# Nanobody mutants against a Bartonella Imm8 family immunity protein

Target, an Imm8 family immunity protein from unclassified Bartonella (possibly a single domain): MPKKYTKLISKQLEIKGFHCSDIDNIEKWKPLDNCVFYSLDMYIGYRGEDGSDIYSVMIATREGIAQLKHNNLNRPYKIILIEKYSWQKVKDIIQNILSNAKQIISQIDAQLYLCQYFSWEYEGMINR

Starting nanobody, numbered sequentially like the target: EVQLVESGGGLVQAGGSLRLSCVASGIDSGLDLMAWYRQPPGNERDWVATILDDDTSYADSVKGRFTVSRDNAKNTLYLQMNSLEPEDTATYYCWDFLRGIWGQGTLVTVSS

Structure prediction before any mutation:
């Protein structure tokens, strides 16, 4: 019955897993050179809770983008640009984005924050 | 808060030229990876051009007629459009790949 003075508890965002359709075992993949361009799926939820939503972002290097052909940047991808590719740098950037989230009390708060950096899988449906 | 605002659209006769601008505000770094898109009336948004630093690429339909450039001191992306055709009629949008944001659009109408 303490409804008027409910303490607001901020939740912590957490990566539940990674997936890349084009590259098997993305977490252990090592490119032959620094030409990198791939879409990364992220399962993001809350620490200590089951469940996640899927977000995506393009991972690229300048060398990878410079080698793209006519249709590869013809969609409005959100891109994380890395100077020298390593999986650890990808993880570090994404973890830093999640750790900088503040005042996440509701699912709407999480979606608003994450959509600044990533594409949410249902983003197009919300605009209807 | 980061915003992109397009301008420079208008009515022009076929064969004419326009220069569109996309001004970014509230940003903390330059406009390294940007694109122009356009949406013809009643159609989907189509890619026009992309710029990464000094490297550019263009849709086949605009090659040789359109030139994308930028001035990082002014946080401004440009699209120079020459030899305009009625098929270029559309609302033109800029896209920032690194920040994941669209501008509001500027209408270009090319009359016969």
């Amino acid at each position: 019955m303490p409804k008027k003075y409910t303490k607001l508890i901020s939740k912590q965002l957490e990566i539940k897993g990674f997936h890349c359709s084009d590259i098997d075992n993305i977490e252990k993949w090592k490119p032959l050179d620094n030409c990198v361009f791939y879409s990364l799926d992220m399962y993001i939820g809350y620490r200590g809770e089951d469940g996640s939503d899927i977000y995506s972002v393009m991972i690229a290097t300048r060398e990878g983008i410079a080698q793209l052909k006519h249709n590869n940047l013809n969609r409005p991808y959100k891109i994380i640009l890395i100077e020298k590719y390593s999986w650890q740098k990808v993880k570090d950037i994404i973890q830093n984005i999640l750790s900088n989230a503040k005042q996440i009390i509701s699912q709407i708060d999480a979606q608003l924050y994450l959509c600044q950096y990533f594409s949410w899988e249902y983003e197009g449906m919300i605009n209807r | 808060e980061v915003q992109l605002v397009e301008s420079g659209g208008g009515l022009v006769q076929a064969g004419g030229s326009l220069r569109l601008s996309c001004v970014a505000s509230g940003i903390d770094s330059g406009l390294d990876l940007m694109a122009w898109y356009r949406q013809p009336p009643g159609n989907e948004r189509d890619w026009v051009a992309t710029i990464l630093d000094d490297d550019t690429s263009y849709a086949d339909s605009v090659k040789g007629r359109f030139t994308v450039s930028r001035d990082n001191a002014k946080n401004t992306l440009y699209l120079q459009m020459n030899s305009l055709e009625p098929e270029d009629t559309a609302t033109y949008y800029c896209w920032d790949f690194l920040r994941g944001i669209w501008g509001q659009g500027t209408l270009v109408t090319v009359s016969s």

All structures were modelled, and every effect on binding is a prediction, not a measurement.

## 1. F97E

Computed binding fell sharply with F97E. In the parent, CDR3 residue Phe97 packed against the target's Leu73, Pro76, Tyr77 and Ile79, and formed a main-chain hydrogen bond with Ile79. The mutant had no reliable pose, probably because a carboxylate suits this largely nonpolar site poorly.

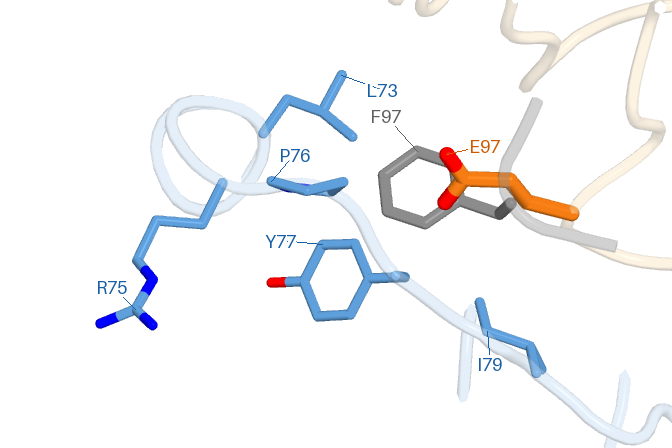
F97E, with the old side chain in gray, the new in orange, and target residues Leu73, Arg75, Pro76, Tyr77 and Ile79 in blue. Dashes in these pictures mark polar contacts in a single prediction; a bond that most other predictions lack is treated as absent in the text.

## 2. L52I and F97S

Together, L52I and F97S sent computed binding far down. CDR2 residue Leu52 had rested on the target's helical Ile65, and serine could replace little of the Phe97 ring's packing. The complex could not be modelled with confidence, and the two effects could not be separated.

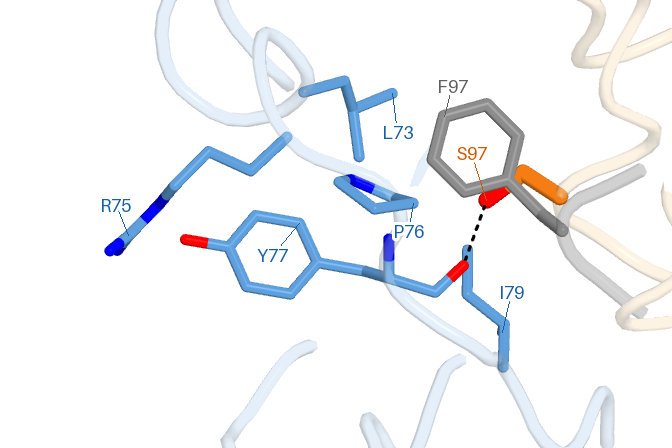
F97S beside target residues Leu73, Pro76, Tyr77 and Ile79.

## 3. D32E and T50V

D32E with T50V left computed binding about level. In CDR1, Glu32 preserved the salt bridge from Asp32 to target Arg62. In CDR2, Val50 still touched target Leu73 but lacked the threonine's hydrogen bond to its backbone, while framework Trp47 gained contact with target His70. The changes were not kept.

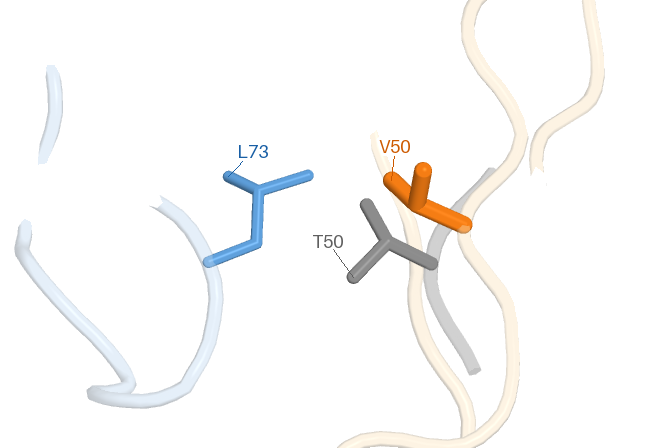
T50V next to target Leu73.

## 4. L98A and R99Y

Computed binding went down with the CDR3 changes L98A and R99Y. Leu98 had lain against target Ile79, whereas Arg99 only grazed target Gln116. Shortening the leucine may have cost nonpolar contact, but the mutant's pose was uncertain and neither change was tested alone.

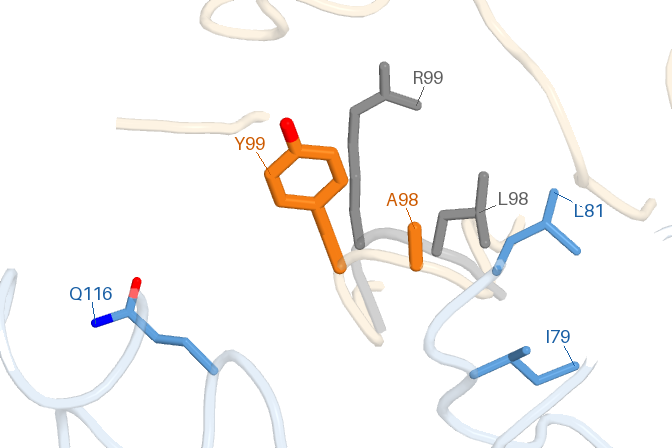
L98A and R99Y with target residues Ile79, Leu81 and Gln116.

## 5. F97Q

F97Q caused a large drop in computed binding. No dependable pose emerged to replace the parent's packing around target Leu73 and Ile79. Since glutamine is neutral, charge alone was unlikely to explain this position's sensitivity.

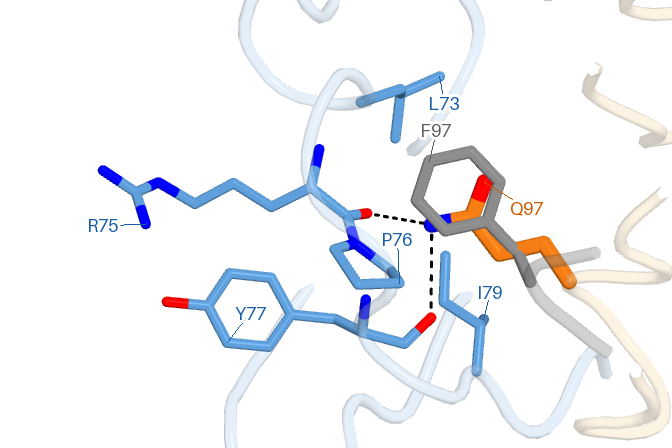
F97Q amid target residues Leu73, Pro76, Tyr77 and Ile79.

## 6. L98M

With L98M, computed binding was essentially unchanged. The flexible methionine contacted target Leu81 instead of Ile79, and framework Tyr37 gained a hydrogen bond to the backbone of target Asn74. One hydrophobic contact apparently substituted for another, and the parent was retained.

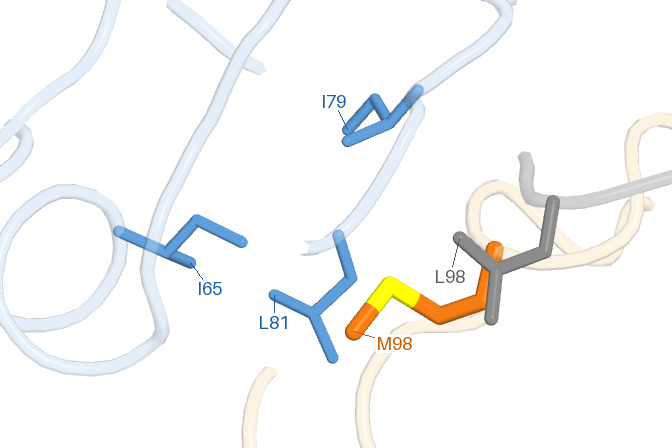
L98M near target residues Ile65, Ile79 and Leu81.

## 7. F97L

F97L lowered computed binding greatly, and the nanobody could not be placed reliably. Leucine is nonpolar, but smaller than phenylalanine and not flat. Hydrophobicity alone therefore seemed insufficient for packing against the target's Leu73, Pro76, Tyr77 and Ile79.

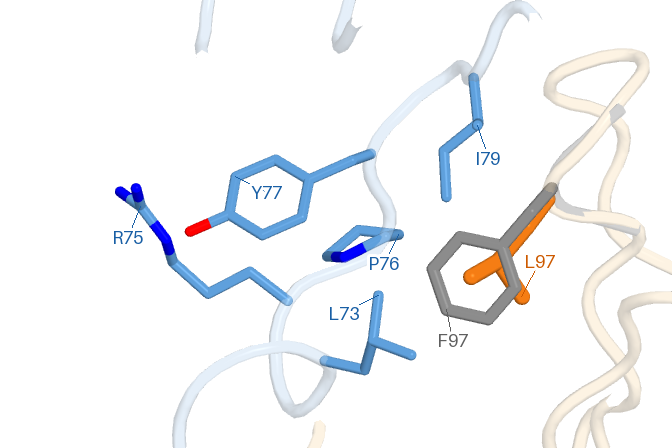
F97L overlaid on the parent's pose, with target residues Leu73, Pro76, Tyr77 and Ile79.

## 8. L33V

A steep fall in computed binding followed L33V. CDR1 residue Leu33 had only brushed the target's Ile65, Leu73 and Ile79, so its contacts hardly explained the size of the loss or the mutant's uncertain pose. The leucine may have helped to shape the nanobody's binding surface.

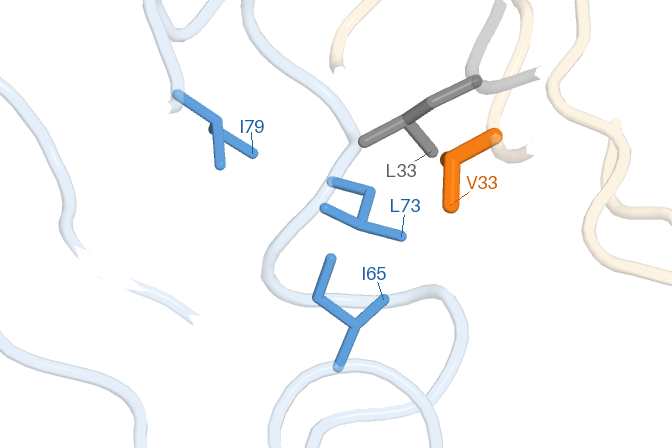
L33V facing target residues Ile65, Leu73 and Ile79.

## 9. L52F

Computed binding went up with L52F. Where Leu52 had reached only Ile65, the phenylalanine spanned Arg62, Ile65 and Ala66 of the target helix, and framework Trp47 gained contact with target Asn71. The broader ring probably covered more of the helix face. This mutant became the parent.

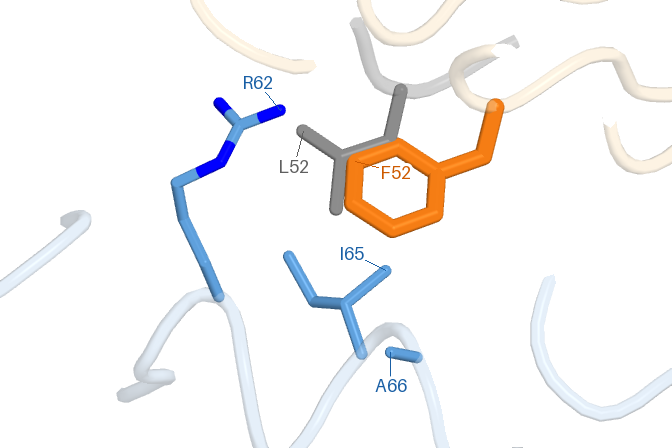
L52F alongside target residues Arg62, Ile65 and Ala66.

## 10. S57D and G100A

S57D and G100A together raised computed binding. CDR2 residue Ser57 had lacked any stable target contact, but Asp57 lay against target His70 and hydrogen-bonded to it and to the backbone of Asn71. In CDR3, Ala100 packed against target Lys78, which the glycine had scarcely reached. Either the added hydrogen-bond acceptor or the added methyl group could have helped, and both were carried forward.

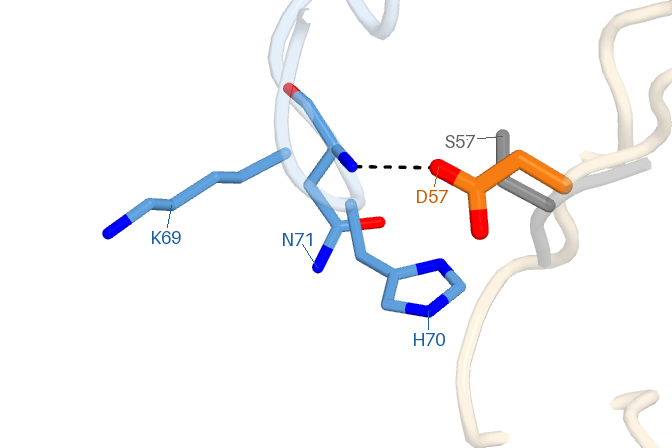
S57D with target residues Lys69, His70 and Asn71.

## 11. F97Y

F97Y increased computed binding. Tyrosine kept the ring's contacts with target Leu73, Pro76, Tyr77 and Ile79, added a hydrogen bond to the Leu73 backbone, and showed the main-chain bond to Ile79 seen in the starting design. Elsewhere, framework Asp60 gained a hydrogen bond to target His70, and Tyr37 lost one to the target's Asn74 backbone. The hydroxyl probably supplied a polar anchor without sacrificing aromatic packing. The change was kept.

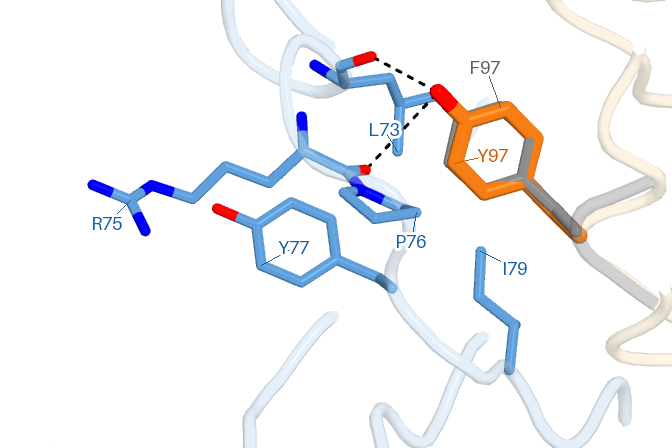
F97Y among target residues Leu73, Pro76, Tyr77 and Ile79.

## 12. G30S

G30S made no appreciable difference to computed binding. Neither glycine nor serine at this CDR1 position made lasting contact with the target, and the parent stayed as it was.

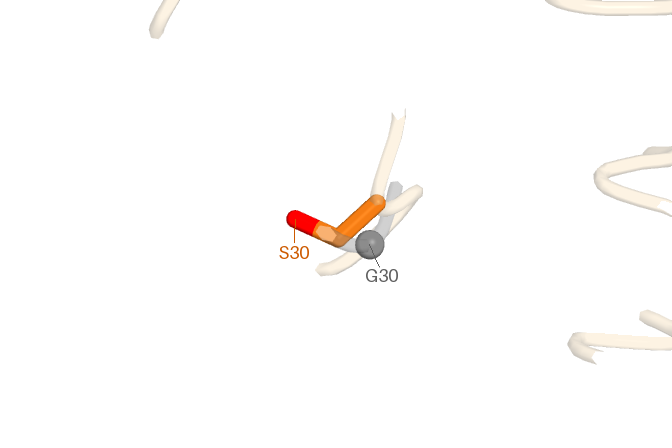
G30S, with no target residue near enough to be drawn.

## 13. L33F

Computed binding dropped heavily with L33F. In this parent, Leu33 sat against target Ile65 and Leu73, whereas the mutant gave no trustworthy pose. Taken with L33V, this suggested a site fitted to leucine, with valine too short and phenylalanine too bulky.

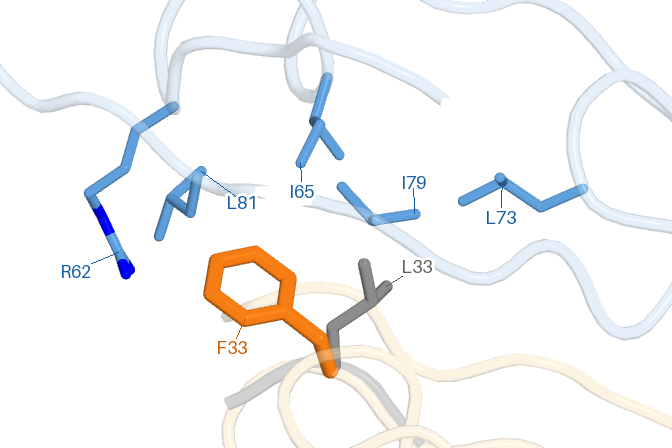
L33F overlaid on the parent's pose, with target residues Arg62, Ile65, Leu73, Ile79 and Leu81.

## 14. D32I

With D32I, computed binding rose. Asp32 had both packed and formed a salt bridge with target Arg62, which Ile32 merely skimmed. The contacts did not explain the gain, although they showed that this salt bridge was dispensable in the model. The mutant became the parent.

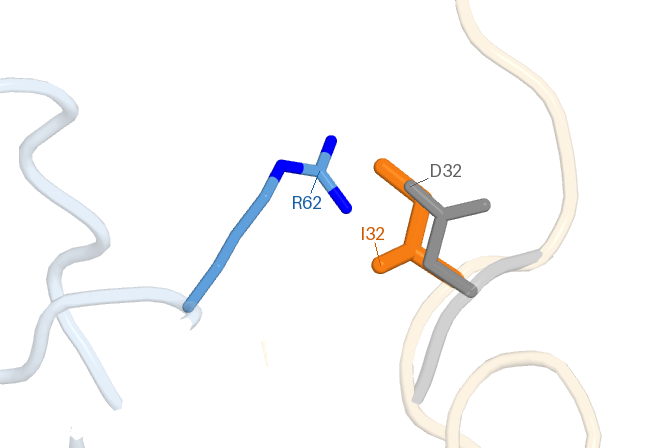
D32I beside target Arg62.

## 15. Y97T

Y97T drove computed binding far down and left the pose unresolved. Threonine has a hydroxyl, but was probably too short to reproduce the tyrosine's bond to the target's Leu73 backbone or its packing from Leu73 to Ile79. Like every other nonaromatic residue tried here, it was not kept.

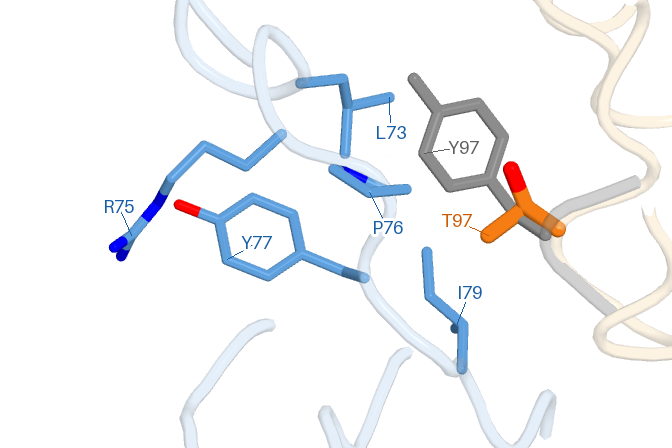
Y97T with target residues Leu73, Pro76, Tyr77 and Ile79.

## 16. F52G

A large decrease in computed binding accompanied F52G. Glycine lost the ring's contacts with target Arg62, Ile65 and Ala66. The nanobody's Trp47 and Asp57 also lost interactions with target Asn71, as did Asp60 with target His70. New hydrogen bonds from Trp47 and Thr50 to the target's Leu73 backbone, and from Tyr97 to its Arg75 backbone, did not compensate. The ring may thus have steadied the neighbouring contacts as well as covering the helix.

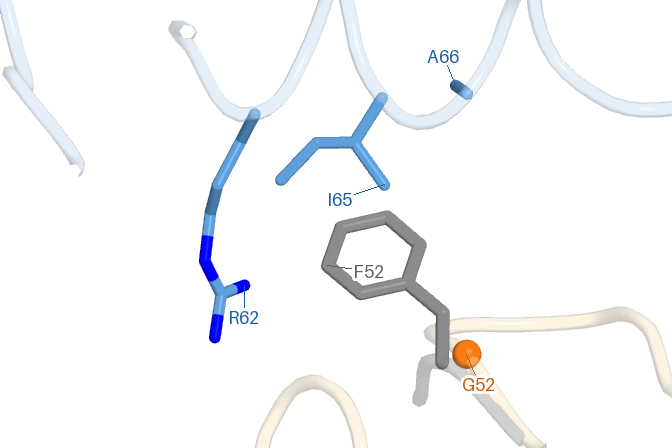
F52G opposite target residues Arg62, Ile65 and Ala66.

## Final design and target preferences

The best design was mutant 14, carrying D32I, L52F, S57D, F97Y and G100A. Its computed binding was far above that of the starting nanobody, and its interface was modelled with confidence.

Final sequence: EVQLVESGGGLVQAGGSLRLSCVASGIDSGLILMAWYRQPPGNERDWVATIFDDDTDYADSVKGRFTVSRDNAKNTLYLQMNSLEPEDTATYYCWDYLRAIWGQGTLVTVSS

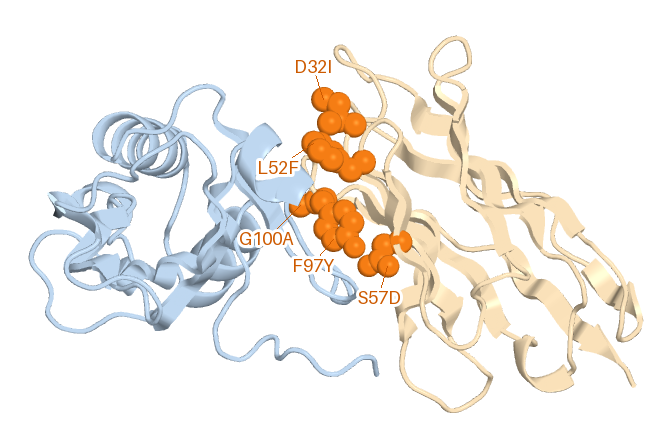
The final complex, with the target in pale blue, the nanobody in pale orange, and side chains that differ from the start as orange spheres.

The predictions favored two aromatic anchors on the nanobody: tyrosine at position 97, against the target's Leu73, Pro76, Tyr77 and Ile79, and phenylalanine at 52, across its Arg62, Ile65 and Ala66. They also favored leucine at 33, facing target Ile65 and Leu73, and accepted leucine or methionine at 98, near target Ile79 and Leu81. Asp57, at the target's His70–Asn71 loop, and Ala100, at its Lys78, were favored as a pair.

Framework residues Tyr37, Trp47 and Trp102, with CDR3 Trp95, covered much of the target's Asn71–Lys78 stretch, and framework Glu44 met its Asn127 and Arg128. CDR2 Asp53 kept a salt bridge to target Arg62. None of these nanobody residues was varied.

The predictions argued against nonaromatic residues at 97, glycine at 52, valine or phenylalanine at 33, and Ala98 combined with Tyr99. At 32 they preferred isoleucine to aspartate, despite the loss of a salt bridge.